# Engineering an antibody Fv against a DUF6894 protein

The target is a DUF6894 domain-containing protein from Bradyrhizobium.

Target sequence: MPMTRYYFDLRDGGGLAIDEEGMEMSNFGAVQEEAARALADVIRDSFRGHSLHQIAIEVRDGDGPVLEVAIAWRSCRLDS

Starting Fv, numbered sequentially along each chain: VH: EVKLEESGGGLVQPGGSLKLSCAASGFEEEVRMSSWVRQTPDKRLELVAATWSPRSFKYYPDSVKGRFTISRDRAKNTLYLQMSSLKSEDTAMYYCTRTEGTDYDFFDYWGQGTLVTVSA VL: DIVMTQSQKFMSTSVGDRVTVTCKASQNIDIGTAWYQQKPGQSPKGLIYSASDRASGVPDRFIGSGSGTDFTLTISNVQSGDLAEYFCQQDFQFNYTFGAGTKLELK

Folding the sequences together gives this model.
Amino acid sequence: MPMTRYYFDLRDGGGLAIDEEGMEMSNFGAVQEEAARALADVIRDSFRGHSLHQIAIEVRDGDGPVLEVAIAWRSCRLDS
Amino acid sequence: EVKLEESGGGLVQPGGSLKLSCAASGFEEEVRMSSWVRQTPDKRLELVAATWSPRSFKYYPDSVKGRFTISRDRAKNTLYLQMSSLKSEDTAMYYCTRTEGTDYDFFDYWGQGTLVTVSA
Amino acid sequence: DIVMTQSQKFMSTSVGDRVTVTCKASQNIDIGTAWYQQKPGQSPKGLIYSASDRASGVPDRFIGSGSGTDFTLTISNVQSGDLAEYFCQQDFQFNYTFGAGTKLELK
């Protein structure tokens, strides 16, 4: 299968941070796995203890948007 | 000692271009976020570009999207802001900022600023 | 974008007083607020992050408070060096936005 360049942008509310490099990939399963991995990396590296937050990876190719992988979390202290 | 030094500001006509530089010292190269924040003559602060590590995302507000480009040279530990199609409303003091490797997005370090004036 | 509103542009005070600077977010941002101080001719300096946590070297008399949409910076025992401009900032979303600032001046 031919390689397609996919870009993995980060969405946080009205803010969109652009992946200018992208990655060449030949199958959509790999695209889904990379989007999930990117989201996990952001959460691991950027969690700030907020009690409610939602972020997403918005994937696009040369023709436009193709996939969104999003996570929302809620946390609360149970010992207070 | 941590130090950020901006340069490249000056007087430019509307429609013109400038490239700002920010040399960093006293850091390891791996900071979570580097950015440019401007302060207009009325003292308002606005983020105009940000870039992250290790996953390289770049953010621009709508006011400068398509006209400004943030980039870095890791070997020189230098952050850049390429500005084009400049308008009078881009007149401001431009600060280079960085976060340290923390869990919050707080602008820990600021340079002294470099002034950009866009005037006919 | 999240709008951070500082309704008072100027506040008058005297040395030794207690003053409260307010900031209101246009949506619930949990504790995602920071405060900066800018003295004349200087770059902004970080004071408070996560609504109430003081940055390194910031005196105890600077007290941040709030969650949700309403945030305050309280300065107790105001000193002449505290006469500066104060900005709130949301860090809840990475499209960081700042309040318009509140200038603290002598009566």

All structures and outcomes here come from computational predictions of the binding interface, not from measurements.

## Round 1: VH R55K and VL I31Y

With VH R55K and VL I31Y, the design ranks lower than the starting Fv, which remains the baseline. In CDR-H2, VH Arg55 forms salt bridges with Glu34 and Asp41 on a target helix and rests against Ala38 between them. Lysine, with its shorter reach and single amino group, keeps none of these contacts here. In CDR-L1, VL Ile31 only grazes target His50, and tyrosine finds no stable partner. The lost salt bridges are a plausible cause, though the substitutions are not tested separately.

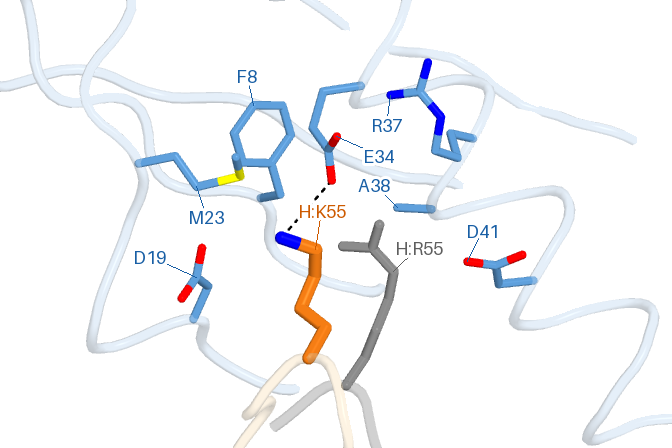
VH R55K near target Glu34, Ala38 and Asp41, with the old side chain in gray, the new one in orange and target residues in blue. Here and below, any dashes link polar atoms that lie close in one sampled model; only those that persist from model to model count as bonds in the text.

## Round 2: VH F57P and VL I31N

Pairing VH F57P with VL I31N lowers predicted affinity. The ring of VH Phe57, in CDR-H2, lies against target Asp9, Leu10, Ala17 and Val42, a largely nonpolar patch where strands meet a helix. Proline reaches only Ala17. VL Asn31 adds a hydrogen bond to target His50, which apparently cannot offset the lost packing.

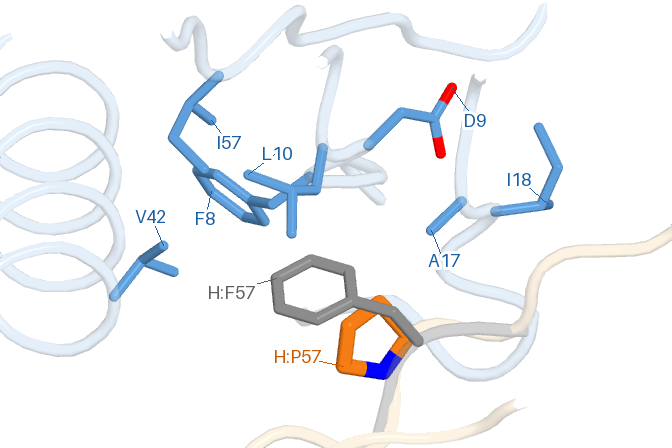
VH F57P beside target Asp9, Leu10, Ala17 and Val42.

## Round 3: VH F57I and VL G32N

The combination of VH F57I and VL G32N comes out behind in the prediction. VH Ile57 retains target Leu10 and Ala17 but exchanges Asp9 and Val42 for Ile18 and Asp19. In CDR-L1, VL Asn32 makes only glancing contact, as glycine does. Elsewhere, VH Asp105 loses its salt bridge to target Arg48, and VL Asn95 leaves target Gly15, so part of the cost may lie away from the substituted sites.

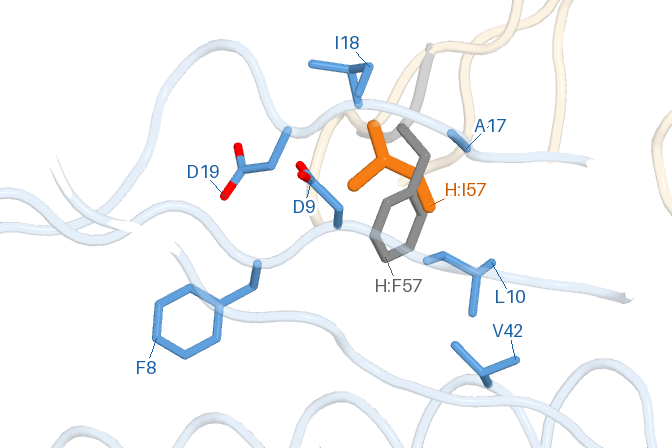
VH F57I among target Leu10, Ala17, Ile18, Asp19 and Val42.

## Round 4: VL D91R and VL F94Y

When CDR-L3 receives VL D91R and F94Y, the modelled interface deteriorates. VL Asp91 has a backbone hydrogen bond to target Arg48 that arginine does not preserve. VL Phe94 covers target Leu10, Asp12 and the strand from Gly15 to Ala17. Tyrosine gives up that strand to touch target Val42 and hydrogen-bond to Ser46.

VH Arg32 gains a salt bridge to target Asp45, while VH Asp105 loses its own to Arg48. The new contacts seem not to repay those they replace.

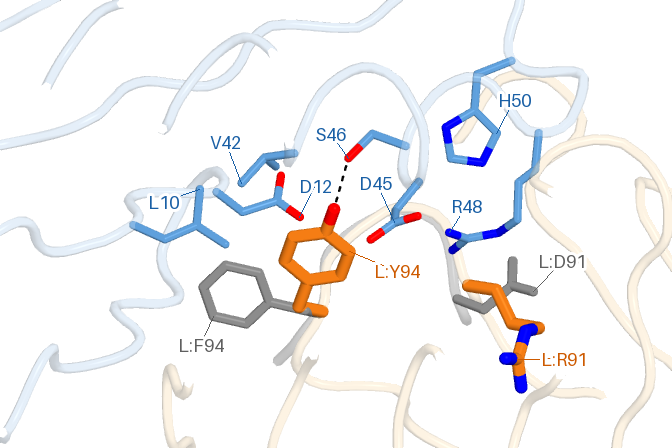
VL F94Y and D91R with target Leu10, Asp12, Val42, Ser46, Arg48 and His50.

## Round 5: VL D30Y and VL G32L

Introducing VL D30Y and G32L into CDR-L1 gives a lower predicted affinity. VL Asp30 sits against target His50 and hydrogen-bonds to both the backbone and side chain of Ser51. Tyrosine trades this for contact with target Leu52, while VL Leu32 merely brushes His50. Packing by VH Tyr104, VL Phe92 and VL Gln93 also falls away. This polar target loop probably suits a carboxylate better than a bulky ring.

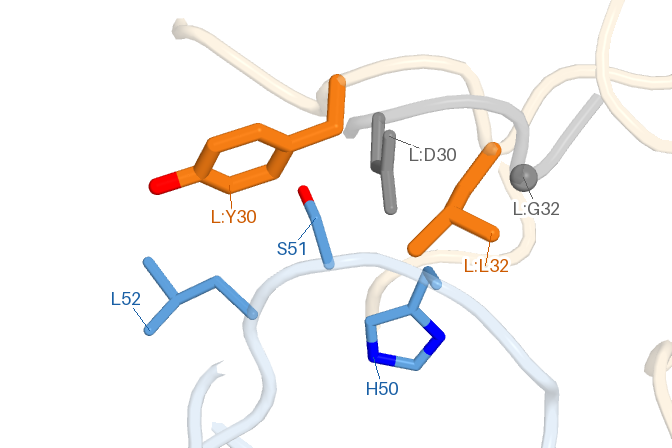
VL D30Y and G32L next to target His50, Ser51 and Leu52.

## Round 6: VH D103I and VL F94Y

A design carrying VH D103I and VL F94Y ranks lower. VH position 103, in CDR-H3, only skims target Arg48 with either side chain. VL Tyr94 holds on to target Leu10 and Asp12 but again releases Gly15, Leu16 and Ala17, and VL Asn95 also parts from Gly15. Seeing this loss with different companion substitutions suggests that tyrosine's added hydroxyl fits poorly along the strand.

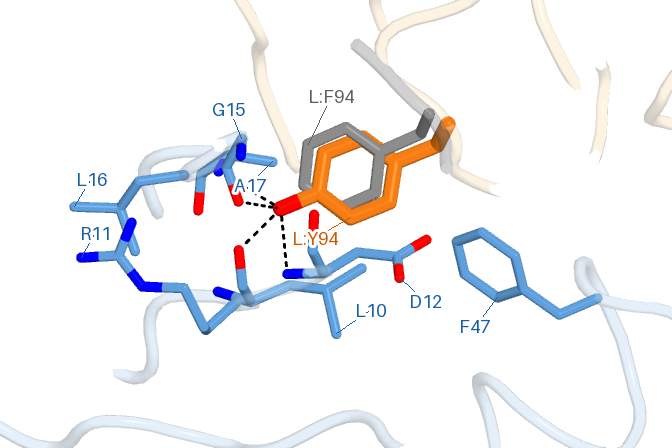
VL F94Y alongside target Leu10, Asp12, Gly15, Leu16 and Ala17.

## Round 7: VH F57I and VL Q93P

With VH F57I and VL Q93P, the modelled interface deteriorates, leaving the starting Fv as the baseline. VH Ile57 now touches only target Leu10 and Ala17. VL Pro93 meets target Asp12 as glutamine does, but neighboring VL Phe94 loses its backbone hydrogen bond to that residue, perhaps because proline constrains CDR-L3. The salt bridge from VH Asp105 to target Arg48 also disappears, although VL Asp91 gains a hydrogen bond to target His50.

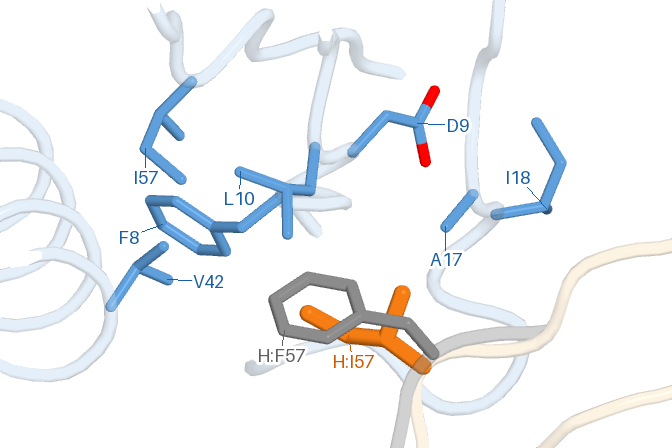
VH F57I near target Asp9, Leu10, Ala17 and Val42.

## Round 8: VH P54V and VH F57L

Together, VH P54V and F57L come out ahead in the prediction, and both enter the baseline. Where VH Pro54 hardly reaches target Asp45, valine settles against Asp41 and Asp45, on successive turns of the helix. VH Leu57 preserves the nonpolar contact with target Leu10 and Ala17 and adds Asp19, giving up Asp9 and Val42. VH Tyr104 slips off target Arg48.

Closer packing on the helix may underlie the gain, but neither substitution can be credited alone. Leucine's contacts resemble isoleucine's in round 3, so they do not explain the different outcomes.

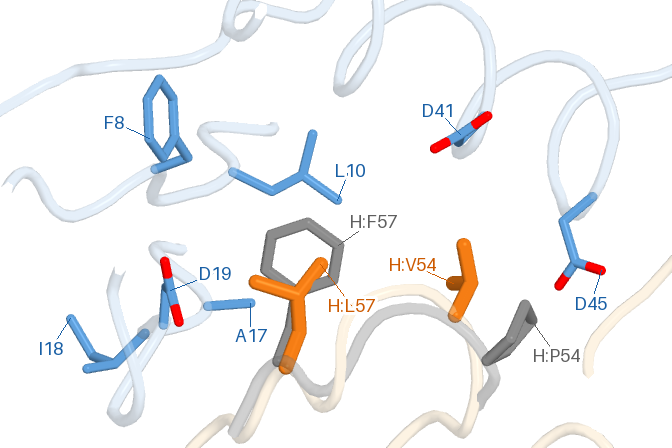
VH F57L and P54V with target Leu10, Ala17, Asp19, Asp41 and Asp45.

## Round 9: VH S56N and VL D30E

Adding VH S56N and VL D30E leaves predicted affinity about the same, and neither is kept. VH position 56, in CDR-H2, stays on the fringe near target Ile18. VL Glu30 reproduces aspartate's contacts with target His50 and Ser51 and adds a hydrogen bond to the Leu52 backbone. VL Phe92 gains a backbone hydrogen bond to target Arg48, while VH Tyr59 leaves target Ala17. Either acidic side chain appears acceptable at VL position 30.

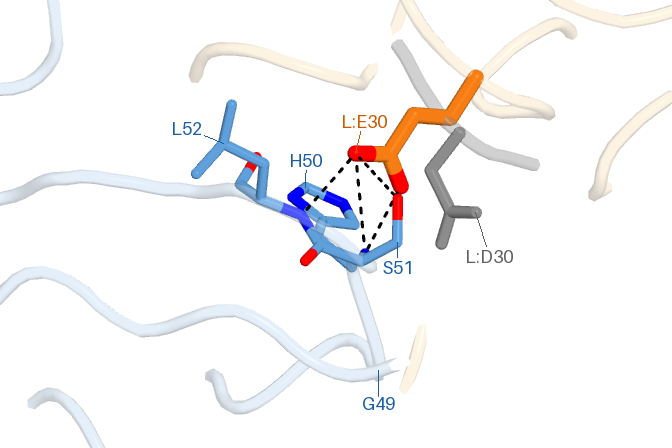
VL D30E beside target His50, Ser51 and Leu52.

## Round 10: VH L57S and VL D30E

Combining VH L57S with VL D30E makes the design rank far lower. VL Glu30 forms the same contacts as in round 9, where the ranking holds steady, so suspicion falls on VH Ser57. Small and polar, serine loses leucine's packing against target Leu10, Ala17 and Asp19 and only grazes Ala17 and Ile18. This patch seems to need a substantial hydrophobic partner.

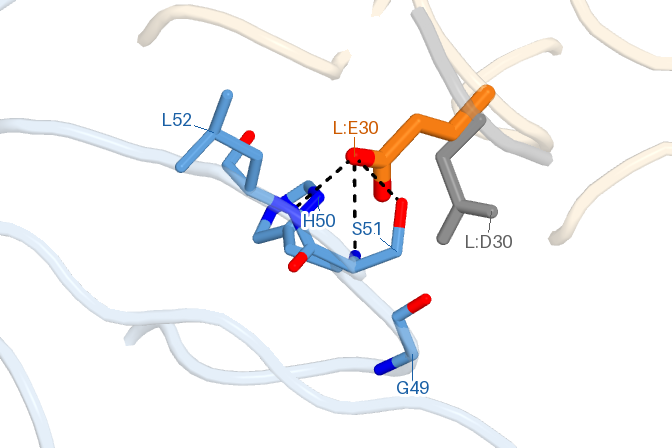
VL D30E with the target segment from Gly49 to Leu52.

## Round 11: VH R32P and VH R55K

The pair VH R32P and R55K comes out roughly level in the prediction, so the baseline stands. In CDR-H1, VH Pro32 touches target Asp45 as arginine does. VH Lys55 loses target Asp41, but this time keeps the Glu34 salt bridge and lies against Phe8 and Ala38. Nearby, VH Trp52 and Leu57 gain packing, while VH Val54 leaves target Asp45. Comparison with round 1 suggests that lysine is tolerated when it still pairs with Glu34.

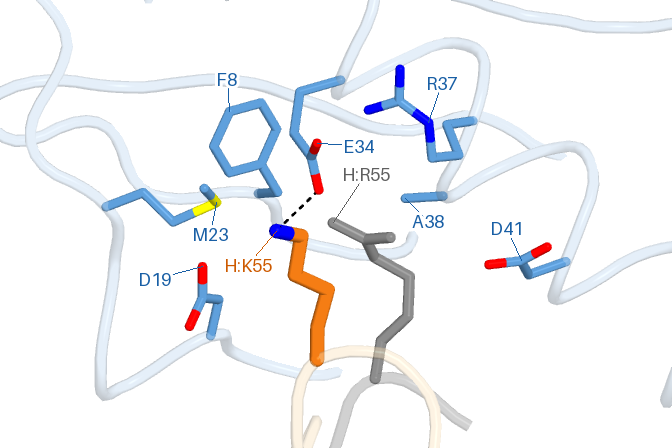
VH R55K among target Phe8, Glu34, Ala38 and Asp41.

## Round 12: VH R32K and VL F94E

After VH R32K and VL F94E, predicted affinity is lower. VH Lys32 keeps only a faint contact with target Asp45. VL Glu94 retains the backbone hydrogen bond to target Asp12 and gains a salt bridge to Arg48, but abandons Leu10 and the stretch from Gly15 to Ala17. It also brings its negative charge close to that of Asp12. Repulsion and lost packing probably outweigh the new ion pair.

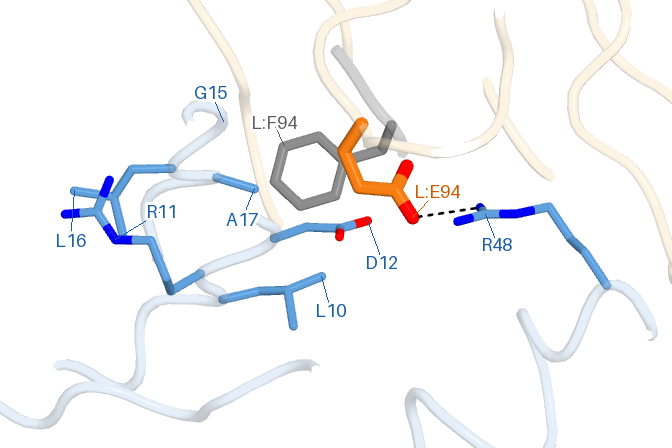
VL F94E near target Leu10, Asp12, Ala17 and Arg48.

## Round 13: VH R32L and VH V54L

Substituting VH R32L and V54L puts the design behind in the prediction. VH Leu32 still meets target Asp45, though without a complementary charge. VH Leu54 touches target Asp41 but, despite being larger than valine, no longer reaches Asp45. Either the missing charge or a poorer fit to the helix could be responsible.

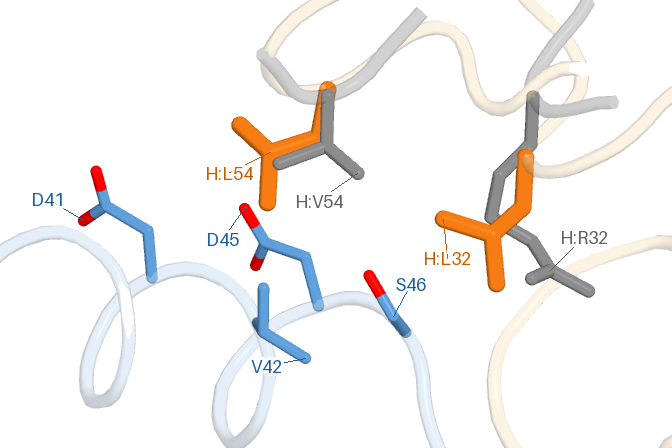
VH V54L and R32L by target Asp41, Val42, Asp45 and Ser46.

## Round 14: VL F92V and VL F94W

With VL F92V and F94W in CDR-L3, the modelled interface deteriorates. VL Phe92 spans target His50 and His53, whereas the smaller valine reaches only His50. VL Trp94 keeps target Leu10 and the backbone hydrogen bond to Asp12, but contacts Val42 in place of Gly15, Leu16 and Ala17. VL Asn95 loses target Gly15 too. Like tyrosine, tryptophan may be too large to lie along this strand.

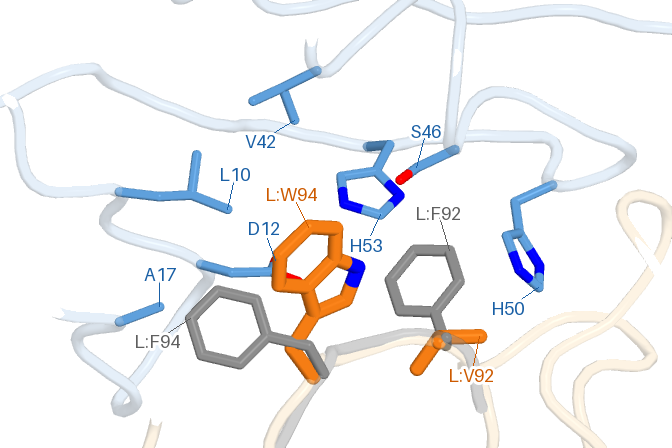
VL F94W and F92V with target Leu10, Asp12, Val42, His50 and His53.

## Round 15: VL Q93Y and VL F94I

For VL Q93Y with F94I, predicted affinity is higher, and both join the baseline. VL Gln93 contacts only target Asp12, while tyrosine's broad ring extends to Gly13 and His53 as well. VL Ile94 gives up target Leu10 and Leu16 but stays against Asp12, Gly15 and Ala17, with its backbone hydrogen bond intact. The pair plausibly succeeds by widening the contact surface while holding the strand, though their separate contributions are unknown.

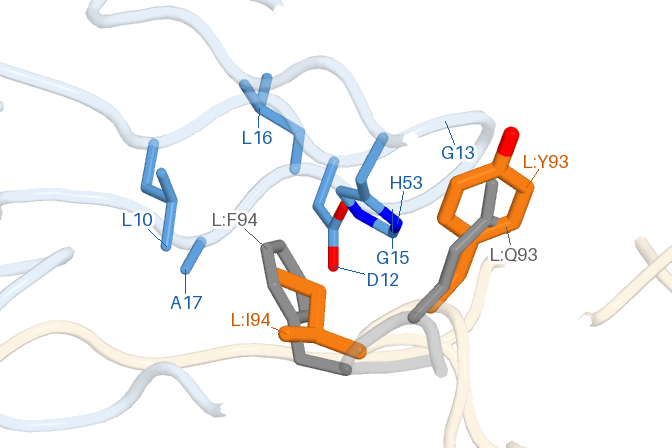
VL F94I and Q93Y among target Asp12, Gly13, Gly15, Ala17 and His53.

## Round 16: VH Y104I and VL Y93L

The variant with VH Y104I and VL Y93L ranks lower and is set aside. In the current baseline, VH Tyr104 of CDR-H3 lies against target Arg48, which isoleucine scarcely reaches. VL Leu93 keeps target Asp12 and Gly13 but loses His53, and VL Asp30 drops a hydrogen bond to target Ser51. Aromatic rings often pack well against the flat groups of arginine and histidine, which may explain the cost of replacing them.

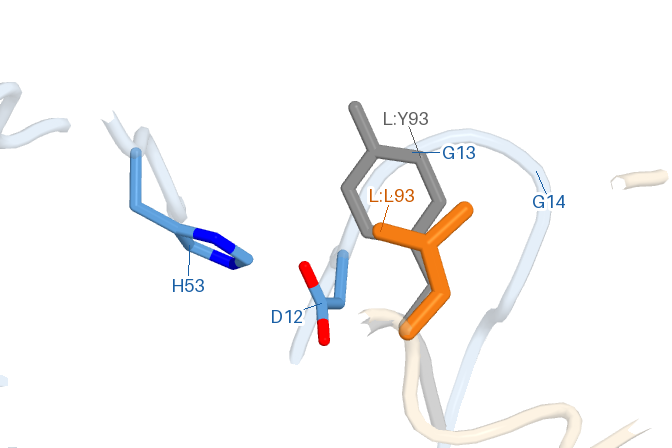
VL Y93L beside target Asp12, Gly13, Gly14 and His53.

## The resulting design

The best design carries VH P54V and F57L with VL Q93Y and F94I. It ranks far higher than the starting Fv, and its interface is predicted with confidence.

Final sequences: VH: EVKLEESGGGLVQPGGSLKLSCAASGFEEEVRMSSWVRQTPDKRLELVAATWSVRSLKYYPDSVKGRFTISRDRAKNTLYLQMSSLKSEDTAMYYCTRTEGTDYDFFDYWGQGTLVTVSA VL: DIVMTQSQKFMSTSVGDRVTVTCKASQNIDIGTAWYQQKPGQSPKGLIYSASDRASGVPDRFIGSGSGTDFTLTISNVQSGDLAEYFCQQDFYINYTFGAGTKLELK

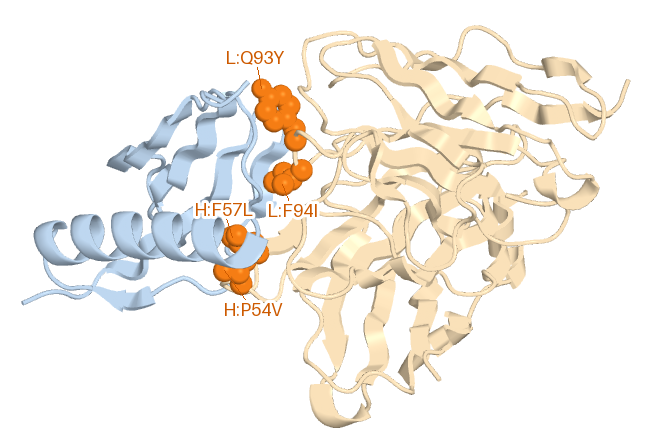
The whole final complex, with the target in pale blue, the Fv in pale orange and side chains that differ from the start as orange spheres.

## What this target wants from a binder

Because the substitutions come in pairs, preferences at single positions are inferences.

In VH, the predictions favor a positive charge at position 55 facing the acidic target helix, where arginine engages both Glu34 and Asp41. They favor compact Val54 against that helix, together with hydrophobic Leu57 over target Leu10 and Ala17. VH Arg32 meets target Asp45, and aromatic VH Tyr104 covers target Arg48. VH Lys58, never varied, pairs backbone to backbone with target Ile18 and forms a salt bridge with Glu20.

In VL, the predictions favor a carboxylate at position 30 for target Ser51, and aromatic rings at 92 and 93 around target His50 and His53. VL position 94 suits a hydrophobic residue, isoleucine or phenylalanine, that stays on target Gly15 and Ala17 and keeps the backbone hydrogen bond to Asp12.

The clearest thing to avoid is serine at VH position 57. Designs also rank lower with proline or isoleucine there, with tyrosine at VL 30, proline at VL 93, or tyrosine, tryptophan or glutamate at VL 94. In these predictions, a new hydrogen bond or salt bridge does not rescue a design that gives up much of its packing on the target's strands.